Mutating an antibody Fv against a YCII-related protein

The target is a YCII-related domain-containing protein from Actinomycetes.

Target sequence: MRYLVTLKVTAQPDGPPPADLMDAIMKLGQEATESGSLLDTGGLAPSSEGARVEISGGRLIVSDGPFAEAKEMISYALYEVRSKEEAVEWASRFVRLHRDLWPGWEGEADVLRLFGPADFAPPA

Starting Fv, with heavy (HC) and light (LC) chains each numbered sequentially: VH: EVQLVQSGAEVKKPGASVKVSCKASGYTFAGYRMHWVRQAPGQGLEWIGGIKIRLRETFYRRKFQGRVTMTADTSTSTVYMELSSLRSEDTAVYYCARGLVFFPNVLAYWGQGTLVTVSS VL: DVQVTQSPSSLSASVGDRVTITCRSSQSVKIFLGFDLLSWYLHKPGKAPQLLIYEASTRASGVPDRFSGSGSGTDFTLTISSLQPEDFATYYCQQGYGSPITFGQGTKVEIK

Backbone model:
Amino acid sequence: MRYLVTLKVTAQPDGPPPADLMDAIMKLGQEATESGSLLDTGGLAPSSEGARVEISGGRLIVSDGPFAEAKEMISYALYEVRSKEEAVEWASRFVRLHRDLWPGWEGEADVLRLFGPADFAPPA
Amino acid sequence: EVQLVQSGAEVKKPGASVKVSCKASGYTFAGYRMHWVRQAPGQGLEWIGGIKIRLRETFYRRKFQGRVTMTADTSTSTVYMELSSLRSEDTAVYYCARGLVFFPNVLAYWGQGTLVTVSS
Amino acid sequence: DVQVTQSPSSLSASVGDRVTITCRSSQSVKIFLGFDLLSWYLHKPGKAPQLLIYEASTRASGVPDRFSGSGSGTDFTLTISSLQPEDFATYYCQQGYGSPITFGQGTKVEIK
Repeated sequence: MRYLVTLKVTAQPDGPPPADLMDAIMKLGQEATESGSLLDTGGLAPSSEGARVEISGGRLIVSDGPFAEAKEMISYALYEVRSKEEAVEWASRFVRLHRDLWPGWEGEADVLRLFGPADFAPPA
Repeated sequence: EVQLVQSGAEVKKPGASVKVSCKASGYTFAGYRMHWVRQAPGQGLEWIGGIKIRLRETFYRRKFQGRVTMTADTSTSTVYMELSSLRSEDTAVYYCARGLVFFPNVLAYWGQGTLVTVSS
Repeated sequence: DVQVTQSPSSLSASVGDRVTITCRSSQSVKIFLGFDLLSWYLHKPGKAPQLLIYEASTRASGVPDRFSGSGSGTDFTLTISSLQPEDFATYYCQQGYGSPITFGQGTKVEIK
């Protein structure tokens, strides 16, 4: 089963991530990759470099960022796991490292079941 | 230990194709992005493209689009780069390079290079 | 395309000298949370390139602490605090923010 995990940050201490946090998350990412669980991951540019495309009142509206949201999505991870609980455990380990090694950090990881085109294909 | 071992030097005529191999060992092959970079004589490094092996997704620099194909064989832990319609300016050393998990465009491990010479 | 430009194109130095190489990007290479997607490589003739620094300032595994990277956004610096005989090489900066990935033109560090 595939899960998309999105990371959002609501409070971040000044300065760069601590070196021991960087080491720990790199080791966690390597473990997830070597086990075959982590398929892809990426960091996002700020929403100020993005755009929104919407239909409002039947009109197509394109607007540049930033978006007026309290939570900025900063990264994503795509997992191939046996259950939602496994995806939650990977995400939990990731955010606990931030809690333990970066005091004052606050954020959340949403764990969402991902369906692709093959999930909607007719049975063979 | 991460190792990337490339195929041997090639001599080609203009208009031909070349297929360079890169055999990986010491890590979970499909878990990492693989890139191809070349260096022509007297020139700097030039990125050609890459492949997300597990997702089977390729991405190429626009100047190579239509002439380059990147593939991976998970059973042999080998990536391939095929460049067609060769020209003399394609003479270069070609490198494969592996990315990092969270920084996949960081070229952390490199193959030894493969010299491709295109001459009449 | 995001372009990166190095300065100087070449320099001569002696063992023990402090060497500084700069890299300028045509636009910011910073992603959210302040990561700067800029790397530095060492390249010797007949050998594969070697990663020195990634994320502007993080040393790769096994790289001596005489190599340091600094800078943010568009302006970056590689410093070699005390040049060693094995450090005579060509150095490249590389941005990983935009597609395509692009390298600087290189800086050749030669023995005086």

All structures and binding changes here are computed predictions, not laboratory measurements.

What do HC V101K and LC L33T do to the starting design, our first reference?

Prediction: A large loss in silico. HC Val101 in CDR-H3 rests on target Gly29, Gln30 and Thr33, and LC Leu33 in CDR-L1 meets target Gln12 and Ile74. The mutant has no reliable binding pose. Burying a lysine against the helix may be costly, but the two mutations cannot be judged separately.

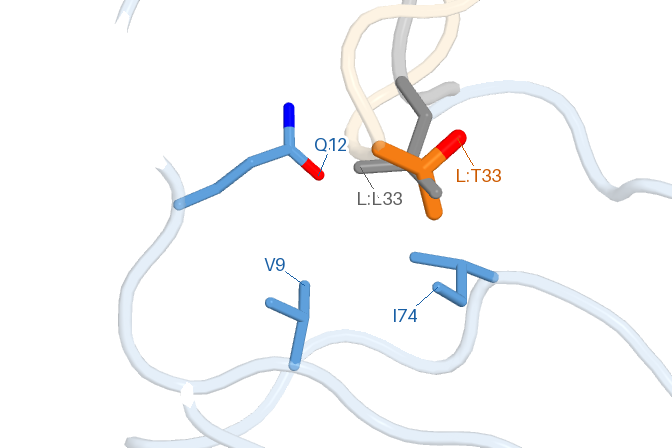
LC L33T near target Val9, Gln12 and Ile74, with the old side chain gray, the new one orange and target residues blue. Each close-up shows one of several predicted models, with close polar atoms joined by dashes; the text follows the consensus of the predictions, so the two can differ.

How about LC L33I with LC Y97I?

Prediction: Computed binding is about the same, so the reference stays. LC Ile33 trades leucine's packing for a backbone hydrogen bond to target Gln12. In CDR-L3, Ile97 gives up tyrosine's contact with target Ala45 and its hydrogen bond to Glu49, which seem either dispensable or compensated.

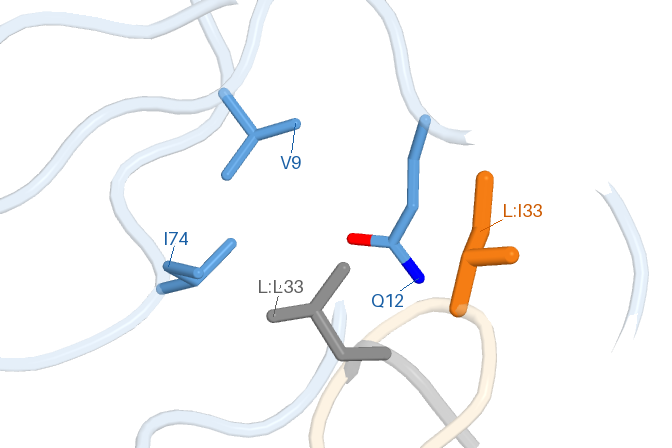
LC L33I beside target Val9, Gln12 and Ile74.

What happens with HC Y32R in CDR-H1?

Prediction: Predicted affinity falls sharply. The tyrosine lies against target Thr33 and Glu34 and hydrogen bonds to the latter. Arginine could in principle pair with that glutamate, yet no convincing complex emerges, suggesting that the ring's fit matters more than opposite charge.

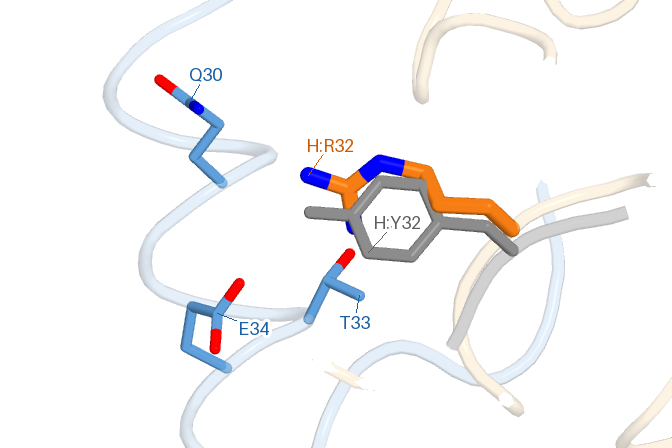
HC Y32R with target Gln30, Thr33 and Glu34.

How does LC I31S in CDR-L1 fare?

Prediction: It underperforms in silico. Isoleucine only grazes target Gly43, Leu44 and Pro46, but with serine the Fv's placement becomes uncertain. Such light contacts do not readily explain the loss.

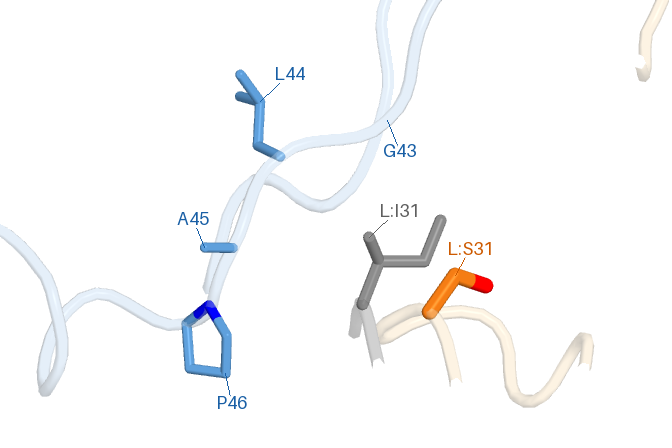
LC I31S near target Gly43, Leu44, Ala45 and Pro46.

What does HC G31Y do in CDR-H1?

Prediction: Predicted binding is weaker. Glycine just reaches target Thr33, and the tyrosine mutant cannot be placed with confidence. The ring may lack room, or the loop may need glycine's flexibility.

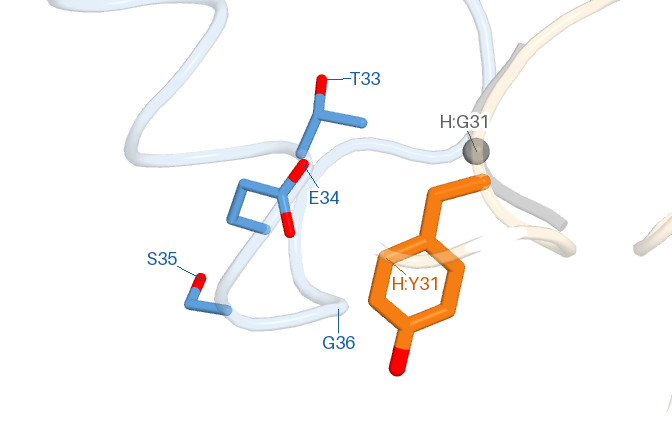
HC G31Y beside target Thr33, Glu34, Ser35 and Gly36.

What comes of pairing LC F32T with LC F35W?

Prediction: The pair outperforms in silico and becomes the reference. LC Thr32 keeps the backbone-to-backbone hydrogen bond with target Leu44 and adds bonds to the backbones of Leu44 and Ile74. LC Trp35 retains contact with target Pro17 and Met22, and its larger ring also reaches Ile25 in this hydrophobic patch.

Elsewhere, LC Leu33 picks up target Ser75 and LC Glu55 meets target Pro17, while HC Lys52 loses its salt bridge to target Asp40 and HC Arg54 its bond to target Leu38. This step alone cannot apportion the credit.

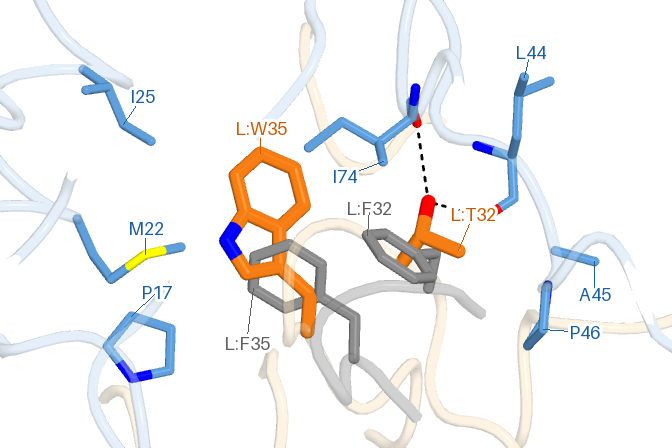
LC F32T and F35W with target Pro17, Met22, Ile25, Leu44, Pro46 and Ile74.

How does a different ring, LC W35Y, compare?

Prediction: Predicted affinity falls. Tyrosine covers target Pro17 and Met22 but misses Ile25, and neighboring CDR-L1 contacts slip too. The HC Lys52 and Arg54 interactions return without making up the difference, so tryptophan's reach appears valuable.

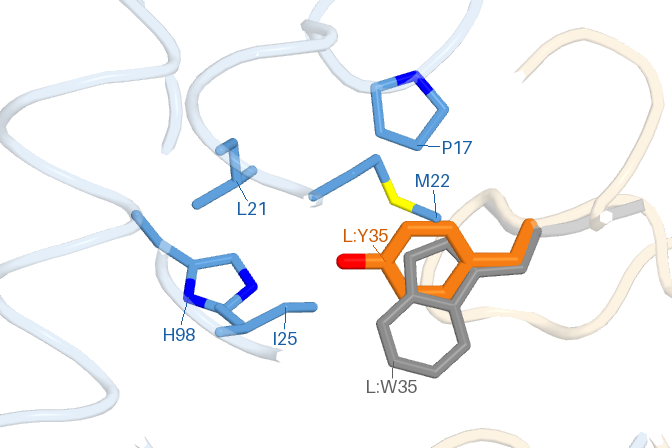
LC W35Y among target Pro17, Leu21, Met22, Ile25 and His98.

And LC I31D together with LC W35F?

Prediction: Predicted binding is much weaker. In the reference, LC Ile31 touches target Gly43 and Leu44 while LC Trp35 spans the hydrophobic patch. The mutant has no dependable pose. The smaller ring, the new charge or both could be responsible.

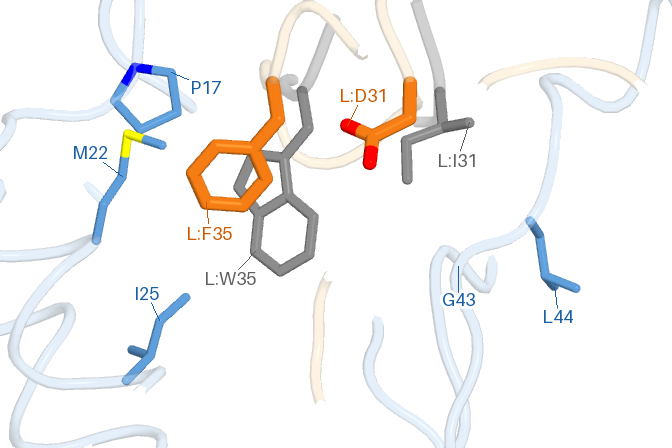
LC W35F and I31D near target Pro17, Met22, Ile25, Gly43 and Leu44.

What is the effect of HC L100D in CDR-H3?

Prediction: A predicted gain, carried forward as the new reference. Leucine contacts only target Met26, whereas aspartate also sits against Gln30 and hydrogen bonds to it. A carboxylate plausibly suits this polar spot on the helix. Nearby, HC Val101 and Phe102 now reach target Leu38 and HC Phe103 reaches target Ile25, although some contacts go, including that of HC Phe102 with target Met26.

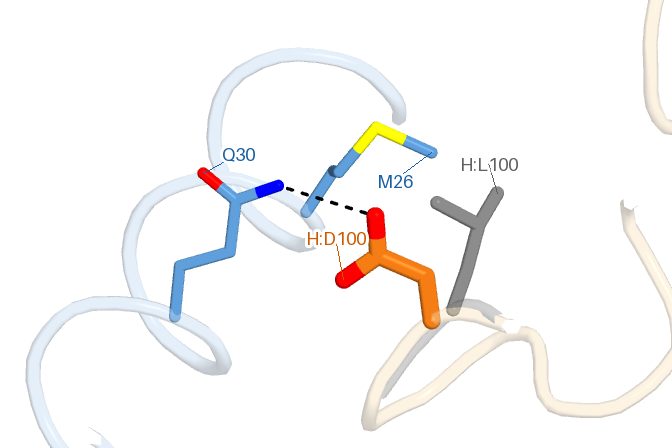
HC L100D with target Met26 and Gln30.

What about an acidic side chain in CDR-H1, HC G31E?

Prediction: The mutant underperforms in silico. Glutamate meets target Thr33 more fully than glycine does, and HC Tyr32 gains packing against target Glu34. However, HC Arg54 loses its packing against target Leu39, as does HC Val101 against target Gly29. Making room may displace the other loops.

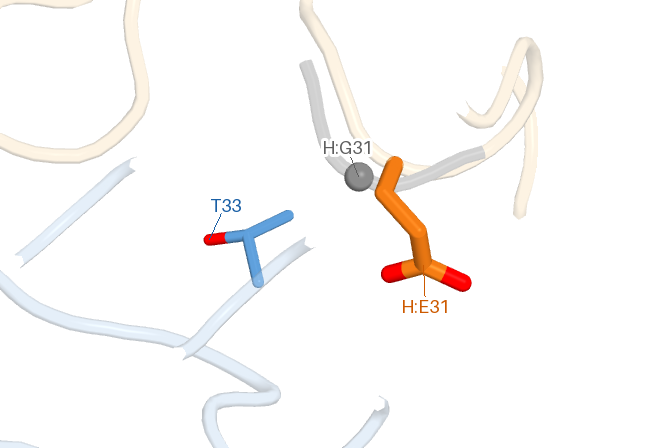
HC G31E next to target Thr33.

And the opposite charge, HC G31K?

Prediction: Here the predicted loss is large. Lysine lies against target Thr33 and hydrogen bonds to its backbone, but the same Leu39 and Gly29 contacts disappear. With aromatic, acidic and basic replacements all trailing glycine, size or backbone flexibility seems the likeliest common cause.

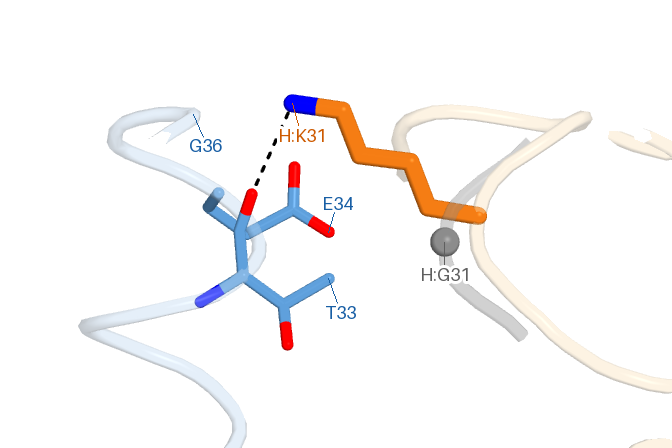
HC G31K near target Thr33, Glu34 and Gly36.

What does one extra carbon do in HC V101I?

Prediction: Computed binding is weaker. Isoleucine touches target Gly29, Thr33 and Leu38 just as valine does. Yet HC Tyr32 loses its hydrogen bond to target Glu34, and HC Asp100 its packing against target Gln30. The added bulk may nudge the Fv away from the helix.

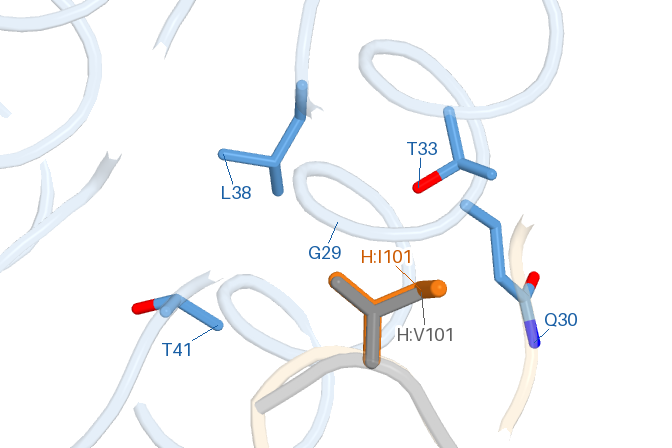
HC V101I among target Gly29, Gln30, Thr33, Leu38 and Thr41.

How do HC R54N and LC I31E fare together?

Prediction: Predicted affinity holds about level, and the reference is unchanged. In CDR-H2, Asn54 keeps arginine's hydrogen bond to the target Leu39 backbone without the packing. LC Glu31 has no lasting contact, where isoleucine brushes target Leu44 and Pro46. LC Thr32 gains target Ala45 but loses its backbone-to-backbone bond with Leu44, and LC Tyr97 releases target Glu49. In this pairing, at least, LC position 31 tolerates a charge.

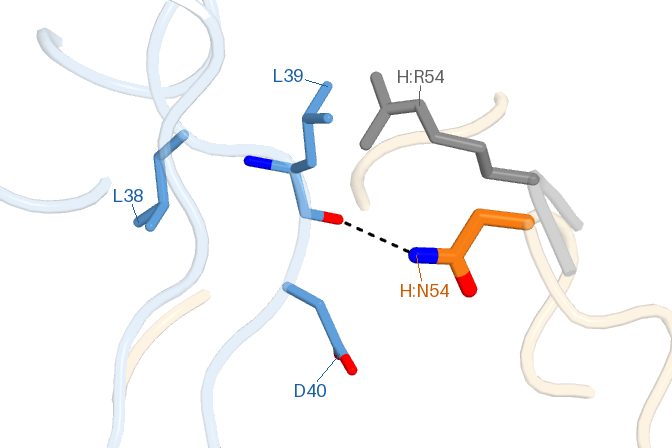
HC R54N beside target Leu38, Leu39 and Asp40.

What if LC T32F restores the original residue?

Prediction: There is little change in silico, so threonine stays. Phenylalanine drops the hydrogen bonds to target Leu44, keeps Pro46 and Ile74, and adds Glu72, while LC Tyr97 parts from target Glu49. The tie suggests that LC W35F supplies most of the gain from the earlier pair.

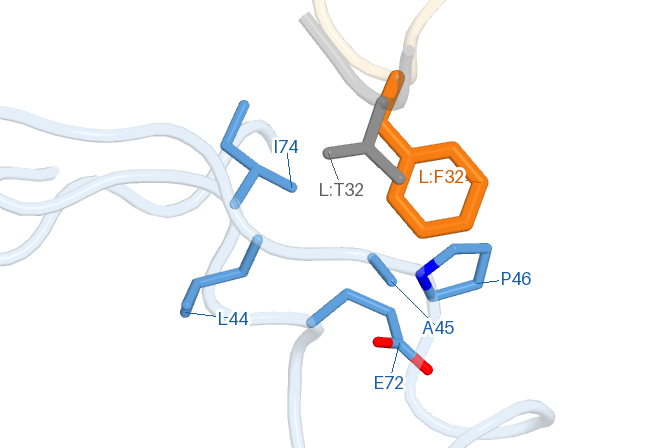
LC T32F with target Leu44, Ala45, Pro46, Glu72 and Ile74.

Where does LC W35Q lead?

Prediction: Predicted affinity falls steeply. Glutamine keeps target Met22 but loses Pro17 and Ile25. New hydrogen bonds from LC Thr32 and Leu33 to target Ala45 and Gln12 do not compensate. A flexible polar side chain seems a poor match for this nonpolar surface.

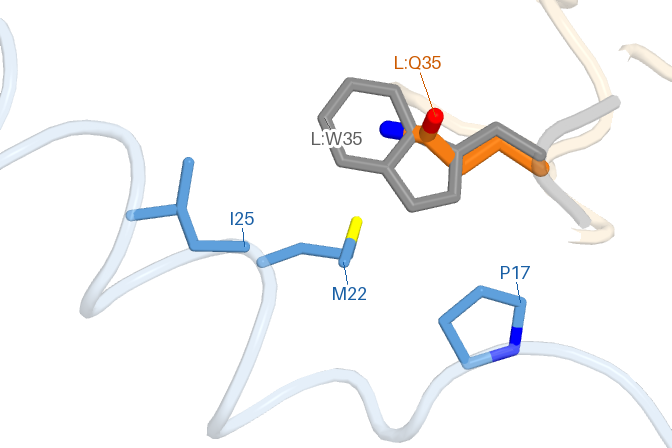
LC W35Q near target Pro17, Met22 and Ile25.

What does HC L55N do in CDR-H2?

Prediction: Predicted binding is stronger, and the mutant becomes the reference. Leucine only skims target Asp40 and asparagine makes no consistent contact, so the contacts do not explain the gain. A polar residue may simply sit better near that charged edge.

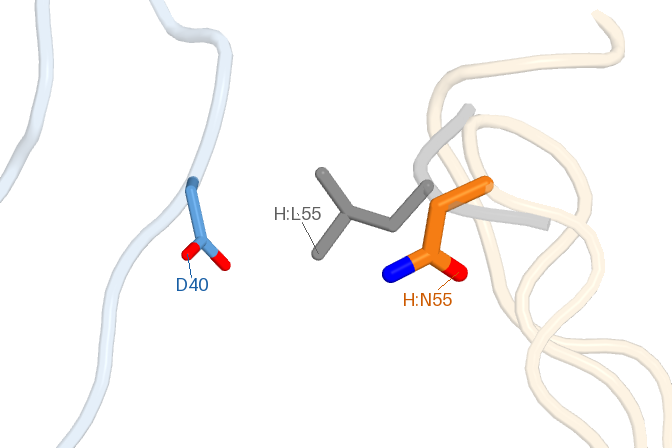
HC L55N next to target Asp40.

The best design combines LC F32T, LC F35W, HC L100D and HC L55N, and it far outperforms the start in silico, with a confidently predicted interface.

Final sequence: VH: EVQLVQSGAEVKKPGASVKVSCKASGYTFAGYRMHWVRQAPGQGLEWIGGIKIRNRETFYRRKFQGRVTMTADTSTSTVYMELSSLRSEDTAVYYCARGDVFFPNVLAYWGQGTLVTVSS VL: DVQVTQSPSSLSASVGDRVTITCRSSQSVKITLGWDLLSWYLHKPGKAPQLLIYEASTRASGVPDRFSGSGSGTDFTLTISSLQPEDFATYYCQQGYGSPITFGQGTKVEIK

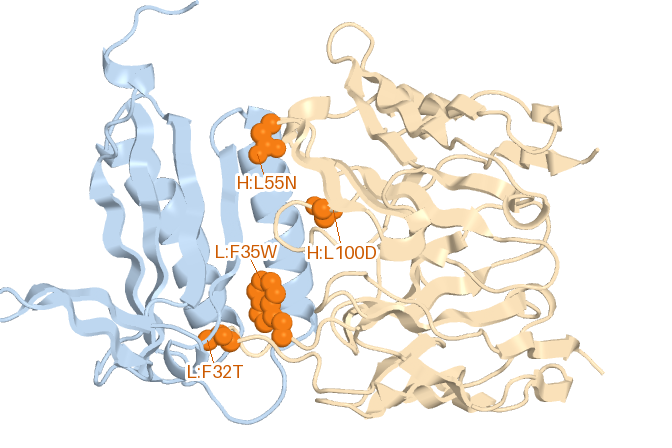
The final complex, with the target pale blue, the binder pale orange and side chains that differ from the start as orange spheres.

The predictions favor a binder that covers the target's hydrophobic helix face with aromatic rings. Tryptophan at LC 35 spans target Pro17, Met22 and Ile25. HC Phe102 and Phe103, neither tested by mutation, extend that cover toward target Met26, Leu38 and Phe94, while LC Tyr54, Glu55 and Thr58 gather around target Met22. HC 101 does best as a compact valine.

Around this core, they favor well-placed polar groups: HC Asp100 for target Gln30 and HC Tyr32 for target Glu34. The final model also pairs HC Thr28 with target Glu34 and HC Lys52 with target Asp40. Asparagine is preferred to leucine at HC 55, and LC 32 accepts threonine or phenylalanine.

They argue against smaller or more polar residues at LC 35, extra bulk at HC 101, arginine at HC 32, serine at LC 31 and large side chains in place of HC Gly31. On this target, a new contact is worth judging by what its neighbors give up.